Engineer: What is the target, and where is the site?

Analyst: It is a phycobilisome protein, from the light-harvesting machinery of cyanobacteria. The site is a largely helical surface rich in hydrophobic side chains. All structures and binding outcomes here are computed predictions, not laboratory measurements.

Engineer: The target sequence is MLTQLKRLSIEADGRYASPQELQFCDEYFQSLPLRLSAYQKLKESADEIIALTELKMRAIDPKIFINSTGDFTPTWKKDIEQLVRYAAAALLFNDSDRLNEGLLIWHSTIAKSYKFDRTCKRTFQVMPEVMREYLSPEEFDLLSPLLSLNGVVLG

The starting minibinder, our first parent sequence, is NIKDILEKLKKYAEENPGKVTEETKKEIEELEKALNDPKSTQKTRKKKLIGVLKALIKMVIAGDDDPMLKAFVEALGDLEKLVDKSEDN

This is the structural model for those sequences.
């Protein structure tokens, strides 16, 4: 949404924007009540989402947060808190640029340093299903495409 | 359409009593008046909808200092200008 608006403002300078160029705005407005509700739910439930995600990940693999340098659960919690905020913002904006930027930083700094590609993969298998429990089906349908990483992390 | 969006936004406001700012209530009223006015244009109705959107987003993000959230509110002002473009382009 934000990136599309900025691009259109530059391209339409000195002319009317066409109905086709404004169609993404109409789609955004139709989804806005759901986006507002989903954003608020994610912000209010962030701590519960993180706690339940951690619990389910440990149930799948008790050593999921252990590497050669020790237990990195506190580092993961800090990173996932920011990731939840980015996901909520991406949902509200209908714009994944900030979320993708944060995911890239998370992968390049944490995954490389601690060799926890397995942990990242499990996070994106588990966290979306935990978020589903806090959102309506319609709200989750707006979020799930933004969390999809074209098979890089989830697949 | 805008009328369906308004009804959903009014439902959101009803479900969040005491959280809805006076600015948001005023903007919702102004959009509703525009939708009920047979002389109002779709351009005017869209501008009023953007006003409601700005007020709601400000309300929901209150207390969050993330610069991206503020940039989004500014971008909605740019959308308002795109809707209100003059024939002098």
């Amino acid at each position: 949404m934000l990136t599309q608006l900025k691009r259109l403002s530059i391209e339409a300078d000195g002319r009317y924007a066409s109905p086709q160029e404004l169609q993404f705005c109409d789609e955004y407005f139709q989804s806005l009540p759901l986006r507002l509700s989903a954003y608020q739910k994610l912000k209010e439930s962030a701590d519960e989402i993180i706690a339940l995600t951690e619990l389910k990940m440990r149930a799948i693999d008790p050593k999921i947060f252990i590497n050669s340098t020790g237990d990195f659960t506190p580092t993961w919690k800090k990173d996932i808190e920011q990731l939840v905020r980015y996901a909520a913002a991406a949902l509200l904006f209908n714009d994944s640029d900030r979320l993708n930027e944060g995911l890239l930083i998370w992968h390049s700094t944490i995954a490389k340093s601690y060799k926890f590609d397995r942990t990242c993969k499990r996070t994106f298998q588990v966290m979306p299903e935990v978020m589903r429990e806090y959102l309506s089906p319609e709200e989750f349908d707006l979020l799930s495409p933004l969390l999809s990483l074209n098979g890089v992390v989830l697949g | 359409n805008i009328k369906d969006i308004l009804e959903k936004l009014k439902k959101y406001a009803e479900e969040n009593p005491g959280k809805v700012t006076e600015e948001t209530k005023k903007e919702i009223e102004e959009l509703e008046k525009a939708l009920n006015d047979p002389k109002s244009t779709q351009k005017t109705r869209k501008k009023k909808l953007i006003g409601v959107l700005k007020a709601l987003i400000k309300m929901v993000i209150a207390g969050d200092d993330d610069p991206m959230l503020k940039a989004f509110v500014e971008a909605l002002g740019d959308l308002e200008k795109l809707v209100d473009k003059s024939e002098d382009n």

The first candidate has p.Asp78Met and p.Glu87Pro. Binder Asp78 grazes target Ser9, and Glu87 rests on target Tyr16. Is it better, worse or the same?

Analyst: Predicted binding is about the same. Met78 settles against Ser9 and Pro87 keeps the Tyr16 contact, so neither acid seems essential. Only improvements are carried forward, so the parent sequence stays.

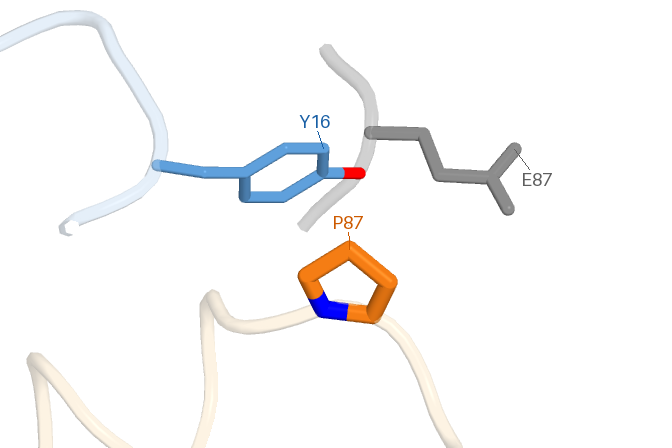
p.Glu87Pro beside target Tyr16, with the old side chain gray, the new one orange and target residues blue. Dashes in these pictures mark polar contacts in a single prediction; the description keeps to bonds found in a majority of the models.

Engineer: Binder Leu9 touches target Pro33, Ile50 touches Phe29, and Val60 touches Leu36 and Tyr39. Do p.Leu9Ile, p.Ile50Met and p.Val60Tyr strengthen the hold?

Analyst: No, modelled binding weakens. Met50 keeps Phe29, but Ile9 hardly reaches Pro33. Tyr60 hydrogen-bonds to target Gln40 and loses Tyr39. Its ring may crowd this spot, as neighboring contacts disappear too.

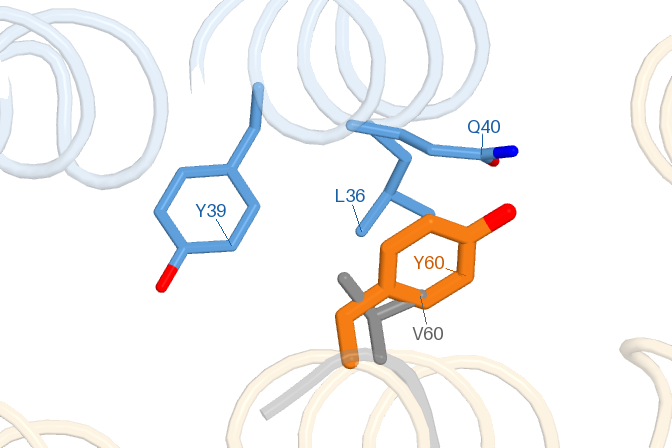
p.Val60Tyr with target Leu36, Tyr39 and Gln40.

Engineer: Binder Asp64 pairs with target Arg85, Met68 lies against Leu2, Phe93 and Arg98, and Glu87 against Tyr16. Do p.Asp64Glu, p.Met68Asp and p.Glu87Lys compromise binding?

Analyst: No, the prediction roughly matches the parent sequence. Glu64 switches to target Lys43, and Lys87 keeps Tyr16. Asp68 loses Leu2 but forms a salt bridge with Arg98, perhaps an even trade.

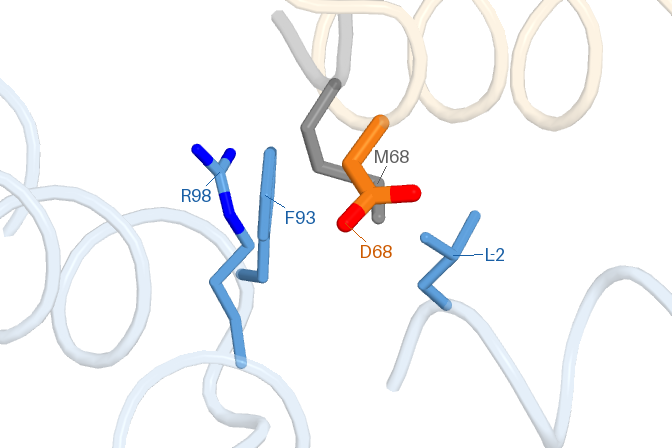
p.Met68Asp with target Leu2, Phe93 and Arg98.

Engineer: Binder Asp78 skims target Ser9, while Leu82 covers Leu8 and Ser9. How do p.Asp78His and p.Leu82Glu compare?

Analyst: Worse, by prediction. Neither new residue keeps a steady contact. A carboxylate probably suits the nonpolar Leu8 poorly, though the changes aren't separated.

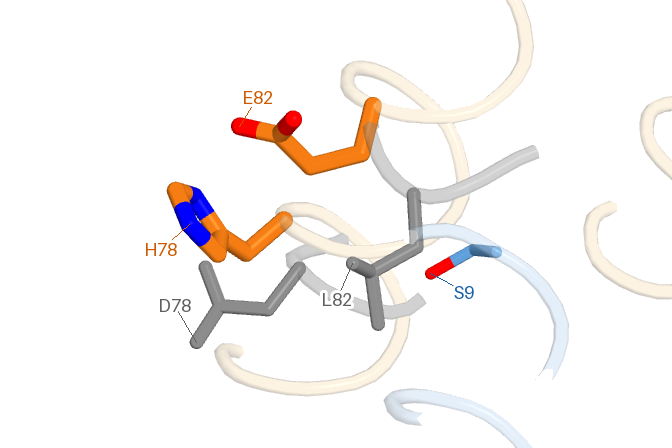
p.Leu82Glu and p.Asp78His near target Ser9.

Engineer: Binder Val60 meets target Leu36 and Tyr39, Met68 meets Leu2, Phe93 and Arg98, and Glu87 meets Tyr16. Do p.Val60Ala, p.Met68Phe and p.Glu87Pro strengthen binding?

Analyst: Yes, it is predicted to strengthen, and this becomes the parent sequence. Ala60 keeps only Tyr39, while Phe68 and Pro87 retain their partners. Binder Ile57 now reaches target Leu92 and Phe93. A smaller residue at 60 may let the helix settle, and a ring may suit Phe93, but neither is isolated.

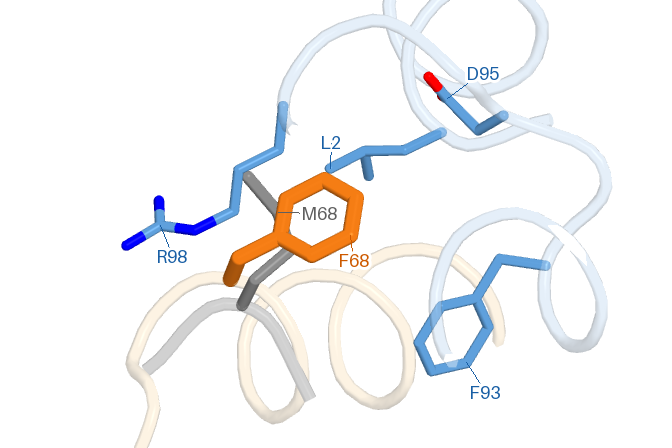
p.Met68Phe with target Leu2, Phe93, Asp95 and Arg98.

Engineer: Binder Asn1 brushes target Gln30, Tyr12 lies on Leu36, and Asp66 pairs with Arg98. Do p.Asn1Thr, p.Tyr12Leu and p.Asp66Ala compromise binding?

Analyst: Yes, severely in the model, and the binder shifts position. Thr1 still brushes Gln30, Leu12 moves to target Pro33, and Ala66 loses contact. Giving up both the ring's reach and the salt bridge could explain it.

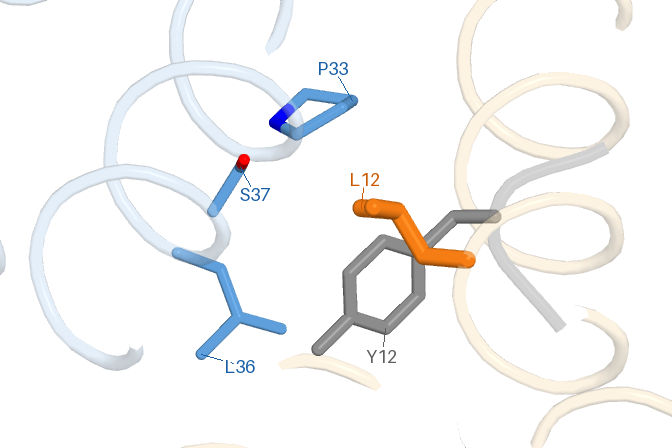
p.Tyr12Leu with target Pro33, Leu36 and Ser37.

Engineer: Binder Ile57 sits against target Leu92 and Phe93, and Phe68 against Leu2, Phe93 and Arg98. Where do p.Ile57Lys and p.Phe68Trp leave us?

Analyst: Far worse in the prediction, with no reliable placement of the binder, so new contacts can't be read. A charge amid hydrophobic residues or an oversized ring might be responsible.

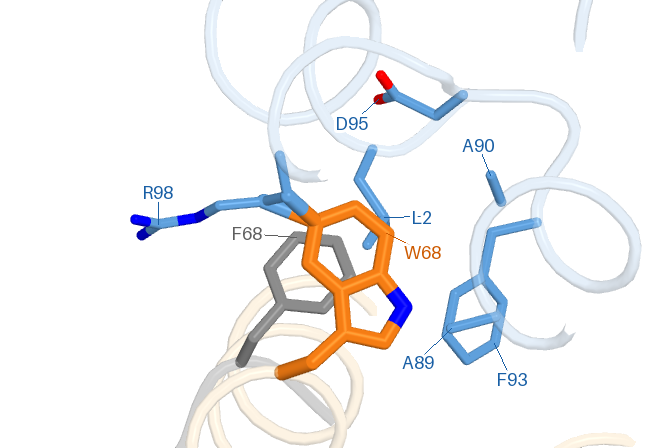
p.Phe68Trp with target Leu2, Phe93 and Arg98.

Engineer: Binder Leu9 contacts target Pro33, and Leu49 contacts Phe29. Do p.Leu9Met and p.Leu49Met tighten the grip?

Analyst: No, expected binding stays roughly level. Met9 adds target Phe29 and Leu32, and Met49 adds Cys25 and Asp26. Methionine's flexibility may offset its wider reach.

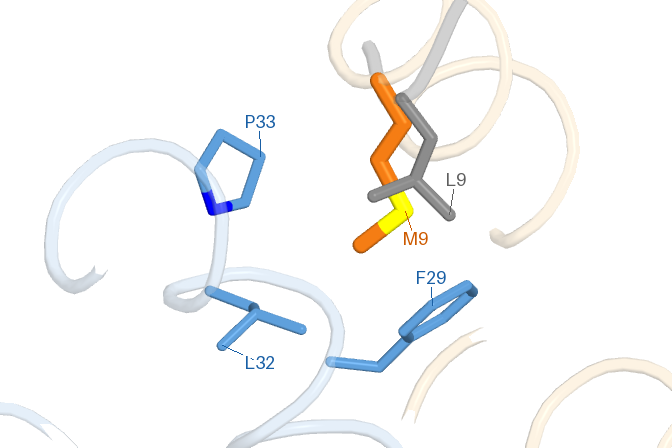
p.Leu9Met with target Phe29, Leu32 and Pro33.

Engineer: Binder Ile57 touches target Leu92 and Phe93, Ala60 touches Tyr39, and Asp78 grazes Ser9. Do p.Ile57Asn, p.Ala60Met and p.Asp78Leu compromise binding?

Analyst: Yes, computed binding falls and the binder repositions. Leu78 finds target Leu5 and Lys6, Met60 stays on Tyr39, and Asn57 loses Leu92. Polarity at 57 and bulk at 60 are plausible causes.

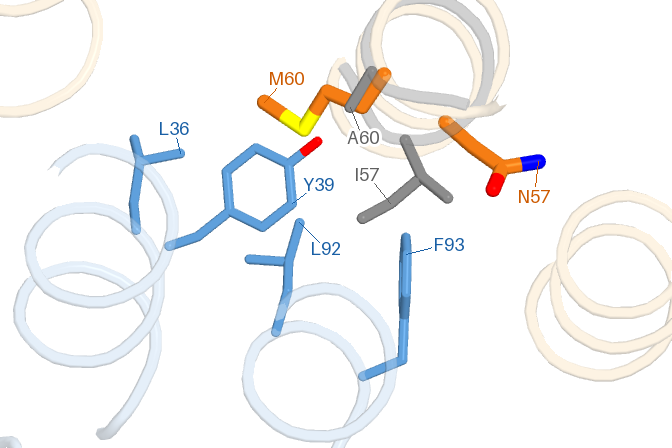
p.Ala60Met and p.Ile57Asn with target Leu36, Tyr39, Leu92 and Phe93.

Engineer: Binder Leu56 rests on target Leu36, and Ala60 on Tyr39. With p.Leu56Ile and p.Ala60Met, is it better, worse or the same?

Analyst: The prediction is worse. Ile56 keeps Leu36, while Met60 adds target Leu36, Gln40 and a backbone hydrogen bond to Lys43. Those gains don't explain the decline, though larger residues at 60 keep accompanying losses.

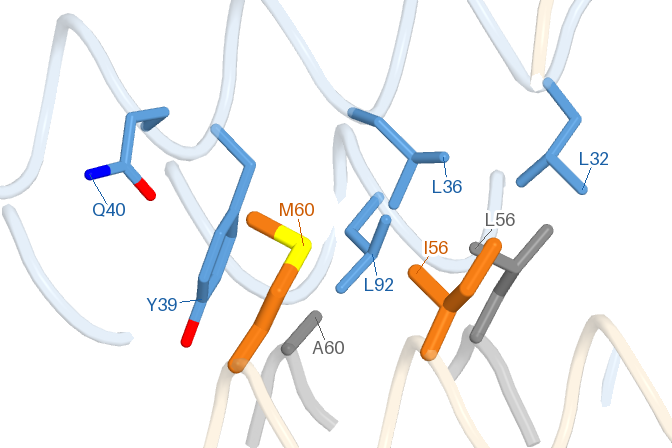
p.Ala60Met and p.Leu56Ile with target Leu36, Tyr39 and Gln40.

Engineer: Binder Phe68 nestles among target Leu2, Phe93 and Arg98, and Lys85 lies on Tyr16. Do p.Phe68Tyr and p.Lys85Arg strengthen binding?

Analyst: No, it is predicted to hold about steady. Tyr68 adds target Ala89, and Arg85 trades Tyr16 for hydrogen bonds to the backbone of target Ala12 and Arg15. There is apparently room for the hydroxyl.

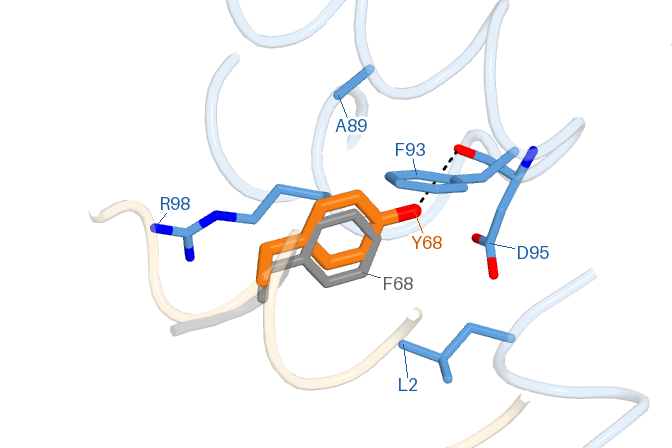
p.Phe68Tyr with target Leu2, Ala89, Phe93 and Arg98.

Engineer: Binder Phe72 contacts target Met1, Leu2, Leu5, Tyr28 and Phe93. Leu79 contacts Leu5 and Cys25, and Leu82 contacts Leu8, Ala12 and Ala17. Do p.Phe72Tyr, p.Leu79Lys and p.Leu82Ile compromise binding?

Analyst: Yes, the predicted loss is large. Tyr72 turns to hydrogen-bond with target Asp95, Lys79 keeps only Leu5, and Ile82 moves to target Ser9. The fourth helix probably suffers from losing hydrophobic packing, with no single change identifiable as the cause.

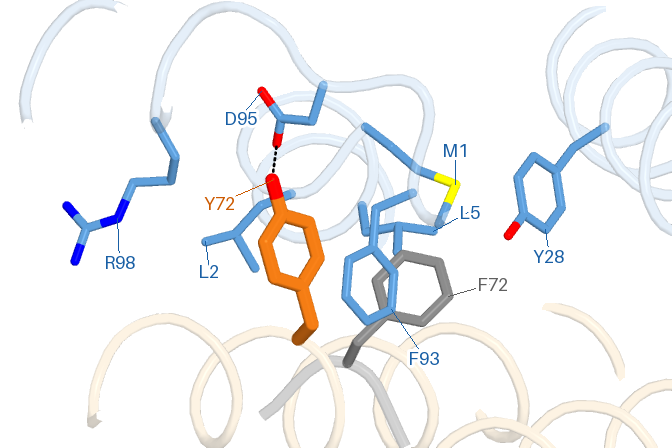
p.Phe72Tyr with target Tyr28, Phe93 and Asp95.

Engineer: Binder Leu53 presses on target Tyr28, Phe29 and Leu32, while Ser86 skims Tyr16 and Ala17. How do p.Leu53Ala and p.Ser86Thr compare?

Analyst: Far better by prediction, making this the parent sequence. Ala53 keeps only Phe29, and Thr86 remains peripheral. Binder Leu9 gains target Leu32, and binder Asn16 hydrogen-bonds to target Gln40. Trimming 53 may let the helices seat better, although threonine could contribute.

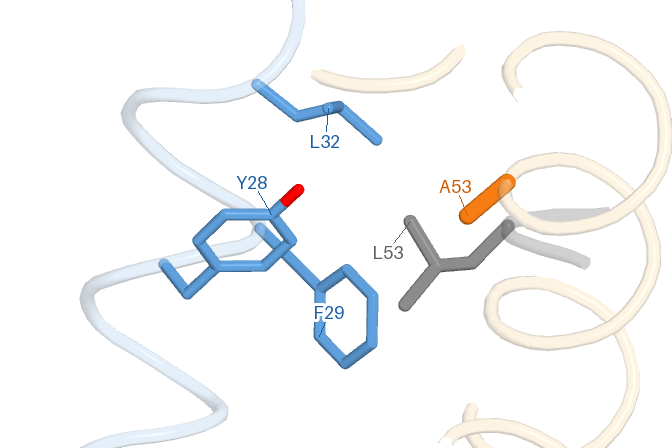
p.Leu53Ala with target Tyr28, Phe29 and Leu32.

Engineer: Binder Tyr12 covers target Leu36 and Ser37, and Ile57 meets Leu32 and Phe93. Do p.Tyr12Asp and p.Ile57Tyr strengthen the hold?

Analyst: No, modelled binding drops sharply. Asp12 only grazes target Pro33. Tyr57 hydrogen-bonds to target Tyr28 and touches Leu32, Leu36 and Leu92, but binder Ala53 leaves target Phe29. Lost packing at 12 and crowding at 57 may both matter.

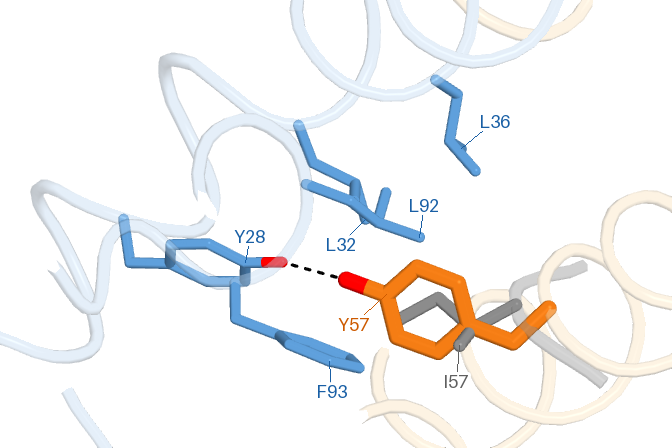
p.Ile57Tyr with target Tyr28, Leu32, Leu36 and Leu92.

Engineer: Binder Phe68 and Phe72 share target Leu2 and Phe93. Phe68 also meets Arg98, Phe72 meets Met1 and Tyr28, and Lys85 meets Tyr16. Do p.Phe68Met, p.Phe72Lys and p.Lys85Val compromise binding?

Analyst: No, the computed result is comparable. Met68 keeps only Arg98, and Val85 makes glancing contacts. Lys72 lies along Leu2 and Phe93 and forms a salt bridge with target Asp95, which may compensate for the missing rings.

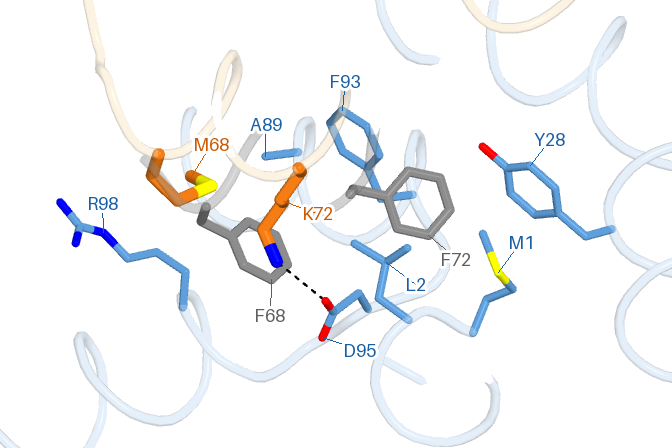
p.Phe72Lys and p.Phe68Met with target Leu2, Phe93, Asp95 and Arg98.

Engineer: Binder Ile61 leans on target Tyr39, and Phe68 on Leu2, Phe93 and Arg98. Are p.Ile61Gln and p.Phe68Ile better, worse or the same?

Analyst: Far worse, the model predicts. Gln61 has no lasting contact, and Ile68 retains only Arg98. Met68 was similarly limited without an overall loss, so suspicion falls on polarity at 61 or isoleucine's branched shape at 68.

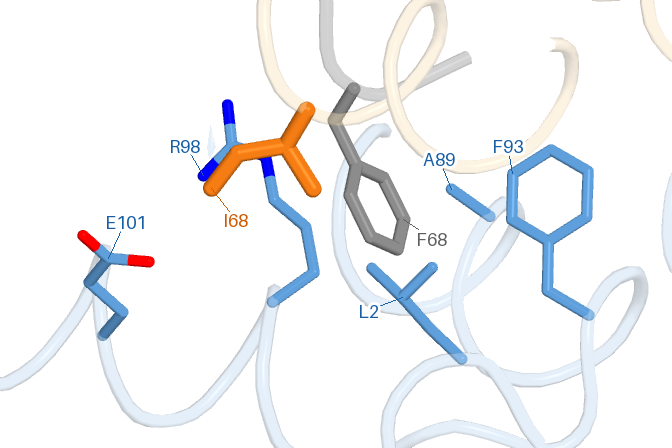
p.Phe68Ile with target Leu2, Phe93 and Arg98.

Engineer: Which design comes out best?

Analyst: The one carrying p.Leu53Ala, p.Val60Ala, p.Met68Phe, p.Ser86Thr and p.Glu87Pro, predicted to bind far better than the start through a confidently modelled interface: NIKDILEKLKKYAEENPGKVTEETKKEIEELEKALNDPKSTQKTRKKKLIGVAKALIKMAIAGDDDPFLKAFVEALGDLEKLVDKTPDN

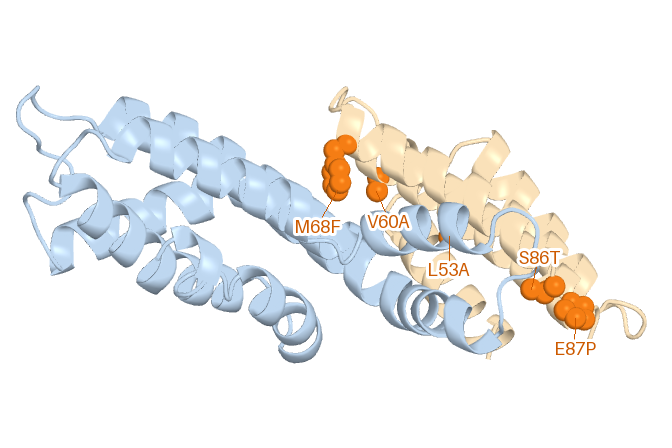
The final complex, with the target pale blue, the binder pale orange and changed side chains as orange spheres.

Engineer: What does this target want from a binder?

Analyst: The predictions favor hydrophobic coverage with small residues at binder 53 and 60, facing target Phe29 and Tyr39. They favor keeping binder Tyr12 on target Leu36, Ile57 on Leu32 and Phe93, Ile61 on Tyr39, and Leu79 and Leu82 on Leu5 and Leu8. Binder Phe68 and Phe72 cover target Leu2 and Phe93, though charges there seem tolerable when they pair with target Arg98 or Asp95. Binder Lys46 and Asp66 supply salt bridges to target Asp26 and Arg98, while binder 85 and 87 appear permissive.

Since changes came in groups, each preference is an inference. The predictions argue against bulk at binder 60, polar or large residues at 57, removing the ring at 12, and charges at 79 or 82.